# Mutations in a minibinder designed against a SUKH-4 immunity protein

The target was the SUKH-4 immunity protein of a Streptomyces toxin-antitoxin system.

Target sequence: MGDTYSPIPELNLLKEFDDECTDFYSPGFELREYGEGFWLDSENSEFDDRVIPFAQATMSGSLYALWRSDGRADLATLPVLFLGDEGDLYVVAHNLRDLFWDLLDEEFDGPAPTRQTYLDTRHAYLTWLKRNFGPTAPTFERSPMEEHGWRFVDWLLSVGEEDAADVVIENLDLFEVPRPA

Starting binder sequence: SKKRLQHSAQVVKMLKAIVKKFEDNGGDESLSPYTKEEIEEMKDYIAKLEFFYGPDKLEAALQ

Co-folded model of the target and the binder:
Amino acid sequence: MGDTYSPIPELNLLKEFDDECTDFYSPGFELREYGEGFWLDSENSEFDDRVIPFAQATMSGSLYALWRSDGRADLATLPVLFLGDEGDLYVVAHNLRDLFWDLLDEEFDGPAPTRQTYLDTRHAYLTWLKRNFGPTAPTFERSPMEEHGWRFVDWLLSVGEEDAADVVIENLDLFEVPRPA
Amino acid sequence: SKKRLQHSAQVVKMLKAIVKKFEDNGGDESLSPYTKEEIEEMKDYIAKLEFFYGPDKLEAALQ
């Protein structure tokens, strides 16, 4: 038997559930090899060292990744990034537990012949989520972009990713998140 | 996972058969348990799964 899927207990718990699922429990969500994949076309080791992909986020191939913003030991508390397959970029969740609850946001019921199997799998996911992480979603006073977005911009600029930073800024402007002093 | 790939392959096979039957009947909703809108949803989902896994990988999983 191999070692654990990742260094993150919360993600290892999801891996155990994910391996046993017959259908999707979120459209296009599937755990990938931890730390595998790249989003930038260029070699940027500073970016790659701190952006850690772990899942496909959409049917079209967008990714979820952890932003290792500091040297904290509890990696499950890191902000989660959305890495769009067409270049979109933003902070999608405050941490892994926040993301796990976000996966329950329903935009998709599946086509009629498969709908019940999909809905049953989502119900199993909800049951699993409550069993392992408690009965209700975490609450936050600010959105992930309000909390983390400008620090992410500043970091992207510090590692020379100006185009990526512009994408994050466009999202911050869209949601009217002012730059802190 | 391997289970999800295998299930997705079976779903694509089933949905293609339903779409084919609907189209062979001239797209006549009165001869089908499904509406035209539902058939388009099936076609869209087939396309999404084939993009997600690849048609060759889905075919292989039916073995």

Every structure and binding outcome described here was computed rather than measured.

1. With asparagine in place of both Ser1 and Arg4, and phenylalanine in place of Met14, the binder was expected to be far weaker than the starting design. Arg4 had formed salt bridges with target Asp18 and Glu30 and hydrogen bonds to the target backbone. Short, neutral asparagine probably could not replace this network, but the variant had no reliable placement on the target from which to judge.

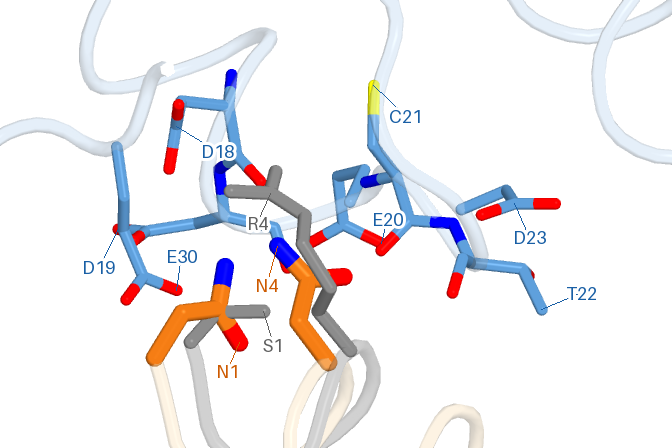
Asparagine in place of binder Ser1 and Arg4, overlaid on the earlier pose near target Asp18 and Glu30, with old side chains gray, new ones orange and target residues blue. Here and below, any dashes link polar atoms that lie close in one sampled model; the description keeps to bonds found in a majority of the models.

2. Isoleucine in place of Lys3 and Lys48, with glycine in place of His7, increased predicted affinity. Ile3 packed against target Thr22, and Ile48 met target Met59, where the lysine had made no lasting contact. Binder Arg4 gained a hydrogen bond to the backbone of target Phe29. These additions may have outweighed the packing lost with His7. This variant became the working design.

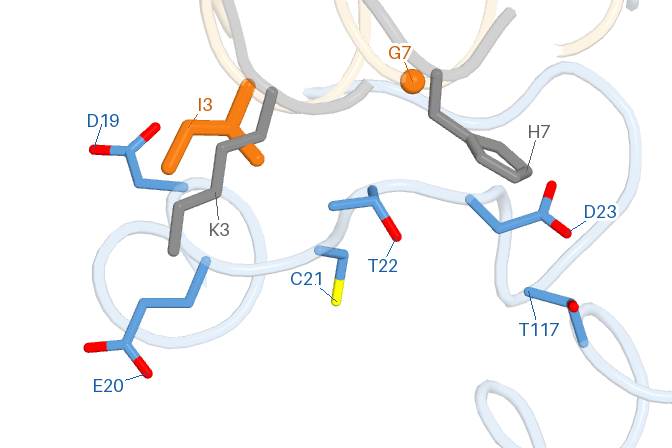
Isoleucine in place of binder Lys3 and glycine in place of His7, near target Thr22 and Asp23.

3. Glutamine in place of Leu49 and phenylalanine in place of Tyr53 gave a much poorer predicted binder, with no dependable binding geometry. Both original residues had touched target Phe24, Leu49 only lightly, and Tyr53 had hydrogen-bonded to target Glu30. Removing the hydroxyl or placing a polar amide beside an aromatic ring could each have contributed.

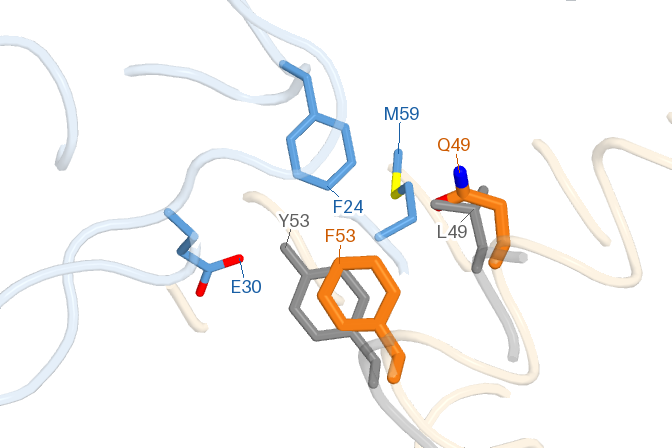
Glutamine in place of binder Leu49 and phenylalanine in place of Tyr53, near target Phe24 and Glu30.

4. A variant with lysine in place of Glu41, tyrosine in place of Phe52 and phenylalanine in place of Tyr53 greatly underperformed in silico. Its position on the target was uncertain. Phe52 had rested among target Phe24, Gly28, Glu30, Gln56 and Met59, where an added hydroxyl might not fit. The Tyr53 hydroxyl was again absent, and Lys41 might have repelled target Arg115.

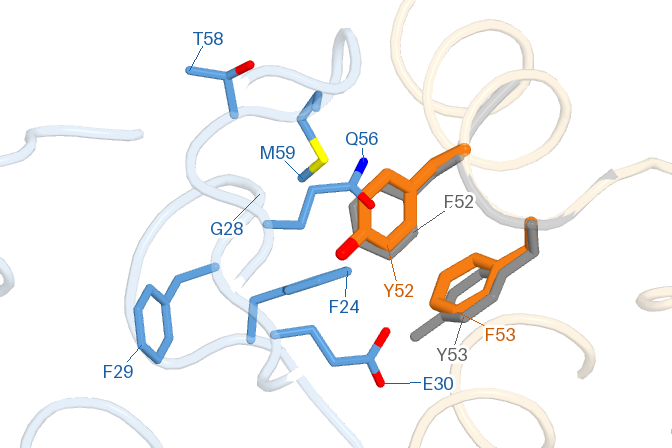
Tyrosine in place of binder Phe52 and phenylalanine in place of Tyr53, overlaid near target Phe24 and Glu30.

5. Arginine in place of Gly7, lysine in place of Ile48 and asparagine in place of Phe51 sharply decreased predicted affinity. Ile48 had covered target Met59, and Phe51 the adjacent Ser60. Polar replacements may have packed poorly against this loop, although no trustworthy complex emerged to confirm it.

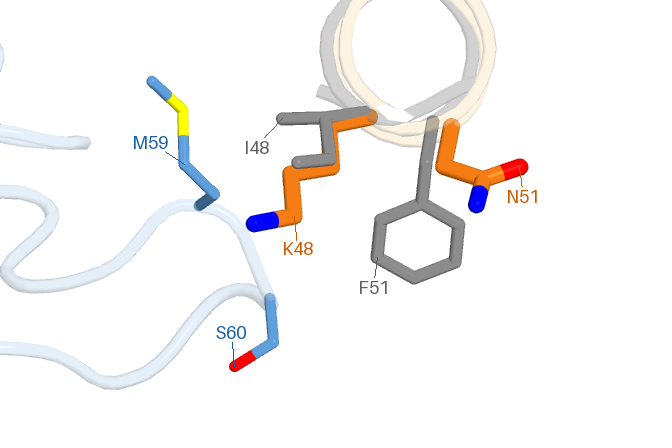
Lysine in place of binder Ile48 and asparagine in place of Phe51, overlaid near target Met59 and Ser60.

6. With leucine in place of Tyr45, Phe51 and Phe52, the design was expected to be a far weaker binder, and its orientation was unresolved. Tyr45 had lain against target Phe108 and Pro111, while the phenylalanines spanned target Phe24, Met59 and Ser60. Losing all three rings presumably reduced surface coverage, but their separate effects were unknown.

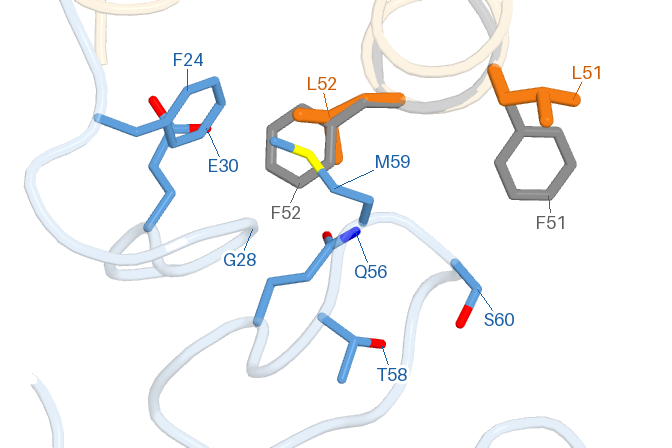
Leucine in place of binder Phe51 and Phe52, overlaid near target Phe24, Met59 and Ser60.

7. Asparagine in place of Met42 and lysine in place of Ile48 produced a much poorer predicted binder that could not be placed reliably. Met42 had contacted target Pro113, and Ile48 target Met59. Both partners are nonpolar and probably offered little compensation for burying an amide or a charge.

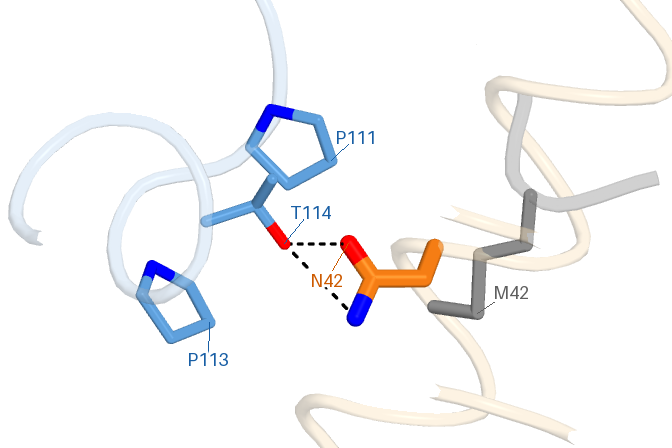
Asparagine in place of binder Met42, near target Pro111 and Pro113.

8. Histidine in place of Ser1, phenylalanine in place of Ile3 and tyrosine in place of Met42 caused a large decrease in predicted affinity. The original residues had sat against target Asp19, Thr22 and Pro113, respectively. Bulkier rings may have crowded these sites, but the modelled complex was too uncertain to show this.

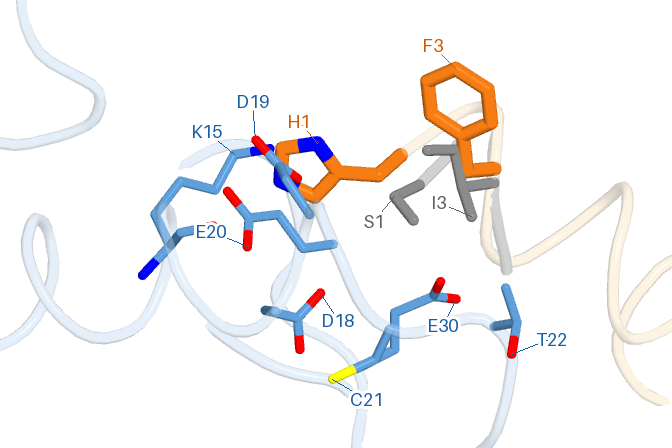
Histidine in place of binder Ser1 and phenylalanine in place of Ile3, overlaid near target Asp19 and Thr22.

9. The variant carrying leucine in place of Phe51 and isoleucine in place of Phe52 underperformed heavily in silico, with no well-defined binding mode. Both replacements were hydrophobic, suggesting that size or shape also mattered along target Phe24, Met59 and Ser60. Leu51 was shared with variant 6, but neither variant isolated it.

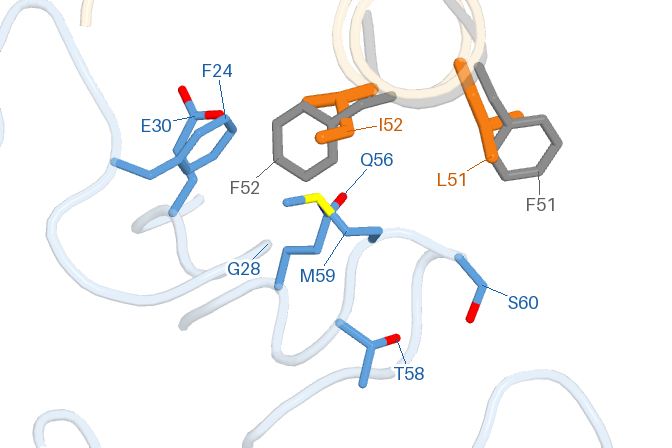
Leucine in place of binder Phe51 and isoleucine in place of Phe52, near target Phe24 and Ser60.

10. Methionine in place of Ser8, isoleucine in place of Val11 and lysine in place of Phe52 yielded a better predicted binder. The longer Met8 packed against target Asp23 and Phe24, where serine had only grazed the surface. Lys52 traded some packing for a salt bridge to target Glu30 and a hydrogen bond to target Gln56. Ile11 made only marginal contact, and binder Ser1 and Arg4 each lost a hydrogen bond. No single mutation could be credited, and all three entered the working design.

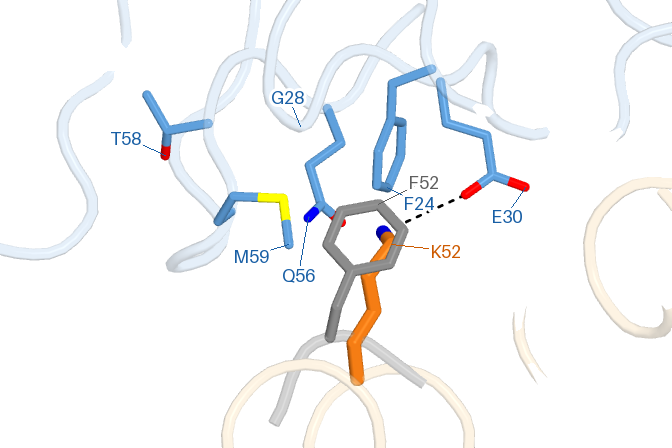
Lysine in place of binder Phe52, near target Phe24, Glu30 and Gln56.

11. With lysine in place of Arg4 and valine in place of Ile18, predicted affinity decreased steeply. Arg4 had formed a salt bridge with target Asp18 and hydrogen bonds to the backbones of target Asp18, Cys21 and Asp23. The only such bond at Lys4 joined its backbone to that of Cys21, suggesting that charge alone could not replace arginine's branched array of hydrogen-bond donors. The shorter Val18 also lost contact with target Pro113.

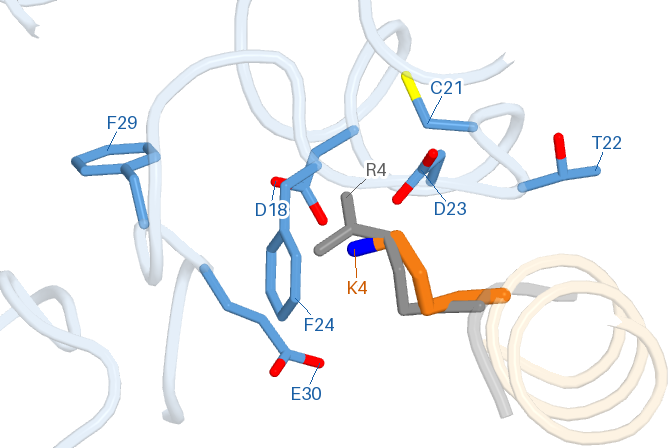
Lysine in place of binder Arg4, near target Asp18, Cys21 and Asp23.

12. Tyrosine in place of Gln6, with glutamate in place of Lys36 and Asp56, left predicted affinity essentially unchanged. None of these binder positions engaged the target consistently before or after, which probably explained the tolerance. The mutations were not retained.

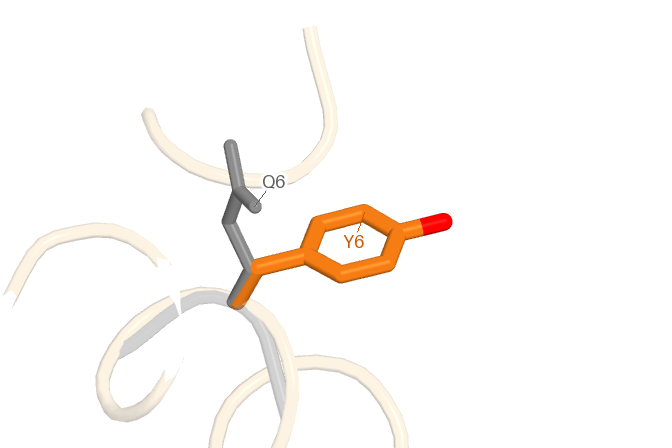
Tyrosine in place of binder Gln6, with no target residue close enough to draw.

13. Proline in place of Arg4, valine in place of Ile11 and glutamate in place of Ile18 made a far poorer predicted binder, with no credible docking arrangement. Proline lacks the donors that Arg4 had offered target Asp18 and the neighboring backbone. Glutamate also introduced a charge where Ile18 had met nonpolar target Pro113, so either change could have been costly.

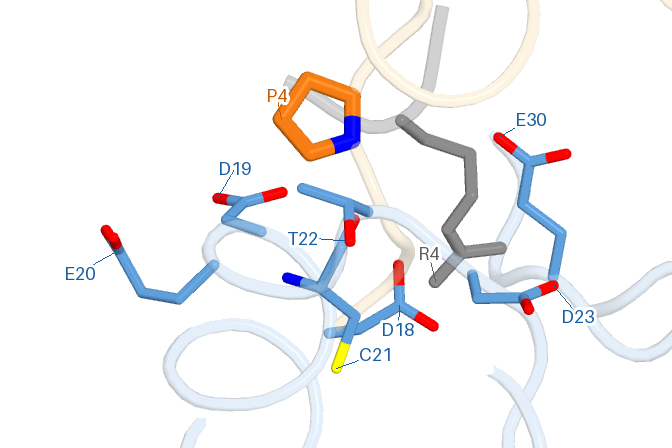
Proline in place of binder Arg4, overlaid near target Asp18 and Asp23.

14. A variant with arginine in place of Lys52 and asparagine in place of Tyr53 roughly matched the working design in silico. Arg52 kept the salt bridge to target Glu30 and bonded to the backbones of target Gly28, Thr58 and Met59, whereas Asn53 lost the tyrosine's contacts with Glu30. Gains and losses may have cancelled, and neither mutation was kept.

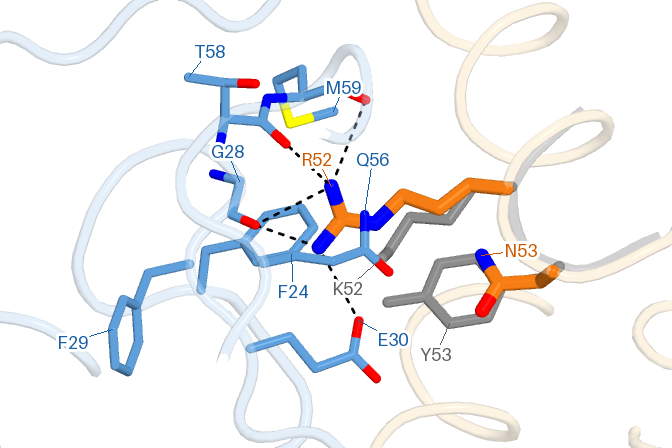
Arginine in place of binder Lys52 and asparagine in place of Tyr53, near target Gly28, Glu30 and Thr58.

15. With glutamate in place of Lys36 and leucine in place of Lys52, the variant outperformed the working design in silico and replaced it. Leu52 gave up the lysine's contacts, including the salt bridge, and settled against target Met59. Binder Leu49 now packed against target Phe24, while Ser1 and Arg4 regained hydrogen bonds to target Glu30 and Phe29, respectively. Glu36 made no steady contact and had appeared in the neutral variant 12. The contacts thus suggested a better fit around Leu52, though that mutation was not tested alone.

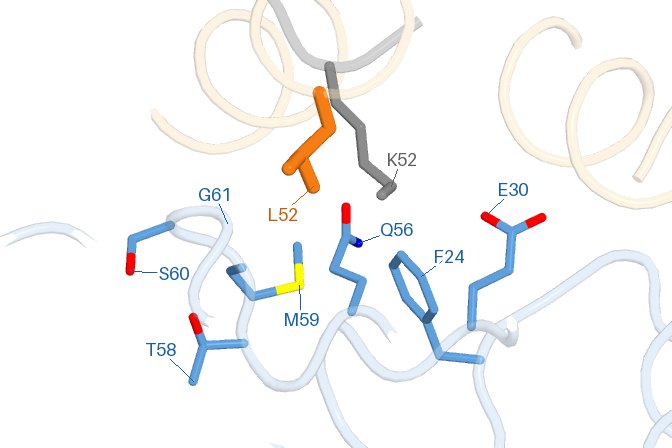
Leucine in place of binder Lys52, near target Phe24, Glu30 and Met59.

16. Alanine in place of Arg4 and aspartate in place of Tyr45 were expected to make a much weaker binder, and no reliable complex was obtained. Alanine could not supply arginine's polar network. Aspartate probably suited neither the acidic target overall nor the largely nonpolar patch of target Met59, Pro111 and Thr114 that Tyr45 had covered.

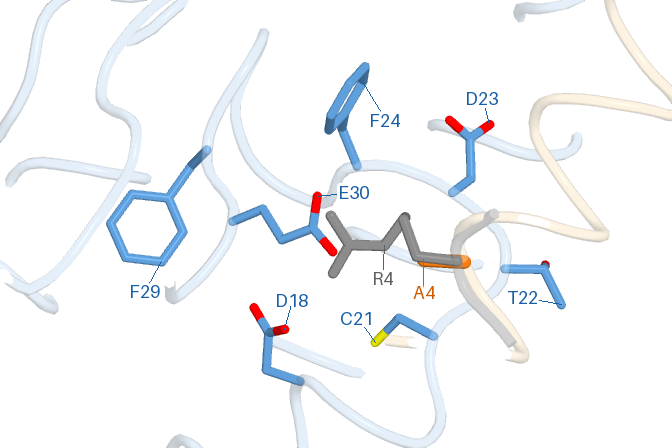
Alanine in place of binder Arg4, overlaid near target Asp18, Asp23 and Phe29.

17. Histidine in place of Ser1 and lysine in place of Leu52 decreased predicted affinity. Lys52 recovered its polar bonds to target Glu30 and Gln56, but His1 touched Glu30 without serine's hydrogen bond. Binder Arg4 lost its bond to target Phe29, and Leu49 its packing against target Phe24. As in variant 15, the salt bridge appeared to come at the expense of other contacts, although His1 may also have contributed.

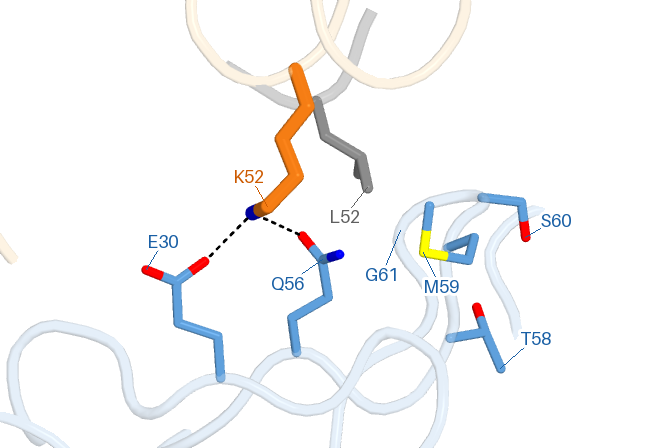
Lysine in place of binder Leu52, near target Glu30 and Gln56.

18. The combination of leucine in place of Glu41, phenylalanine in place of Leu49 and valine in place of Tyr53 underperformed severely in silico, and its placement was indeterminate. Glu41 had only brushed target Pro111, whereas Leu49 and Tyr53 had both packed against target Phe24. Phe49 may have crowded that ring, and valine could not reproduce the hydrogen bond to target Glu30.

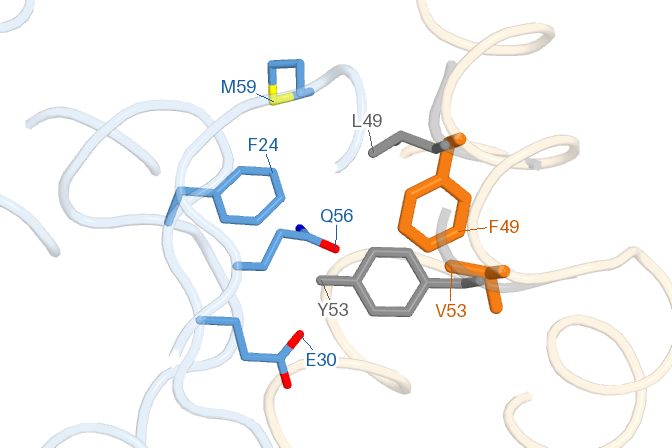
Phenylalanine in place of binder Leu49 and valine in place of Tyr53, overlaid near target Phe24 and Glu30.

The best design overall was variant 15, a far better predicted binder than the starting design, with a confidently modelled interface. It had acquired Ile3, Gly7, Met8, Ile11, Glu36, Ile48 and Leu52.

Final binder sequence: SKIRLQGMAQIVKMLKAIVKKFEDNGGDESLSPYTEEEIEEMKDYIAILEFLYGPDKLEAALQ

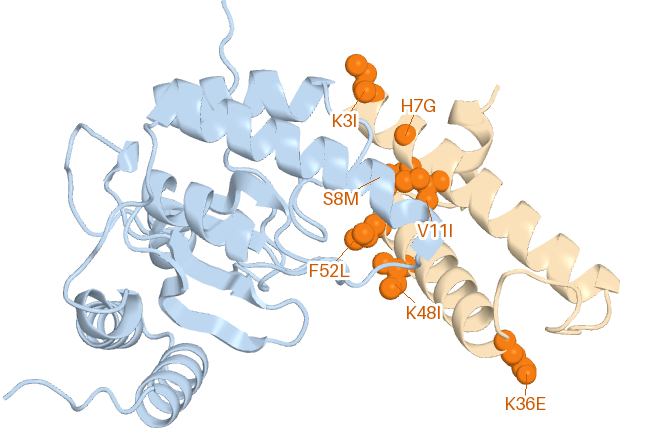
The final complex, with the target pale blue, the binder pale orange and side chains that differ from the start as orange spheres.

Taken together, the predictions favored an arginine anchor supported by broad hydrophobic packing. Binder Arg4 paired with target Asp18 and bonded to the nearby backbone, with a small Ser1 alongside and nonpolar Ile3 and Met8 covering the target stretch from Glu20 to Phe24. Around target Pro111 and Pro113, the favored binder side chains were hydrophobic or aromatic: Met14, Leu15, Ile18, Tyr34, Met42 and Tyr45. On the binder's second helix, aliphatic Ile48 and Leu52 met target Met59, aromatic Phe51 covered target Ser60, and Leu49 and Tyr53 met target Phe24, with the tyrosine also hydrogen-bonding to target Glu30.

The predictions disfavored every variant that replaced binder Arg4 or Phe51, as well as those with charged or amide side chains introduced at binder positions 18, 42, 45, 48 or 49. Binder position 52 accepted several chemistries, but a salt bridge there was no assurance of higher predicted affinity, and loss of Tyr53 was tolerated only alongside Arg52. Because every variant combined mutations, these preferences for individual positions remained inferences.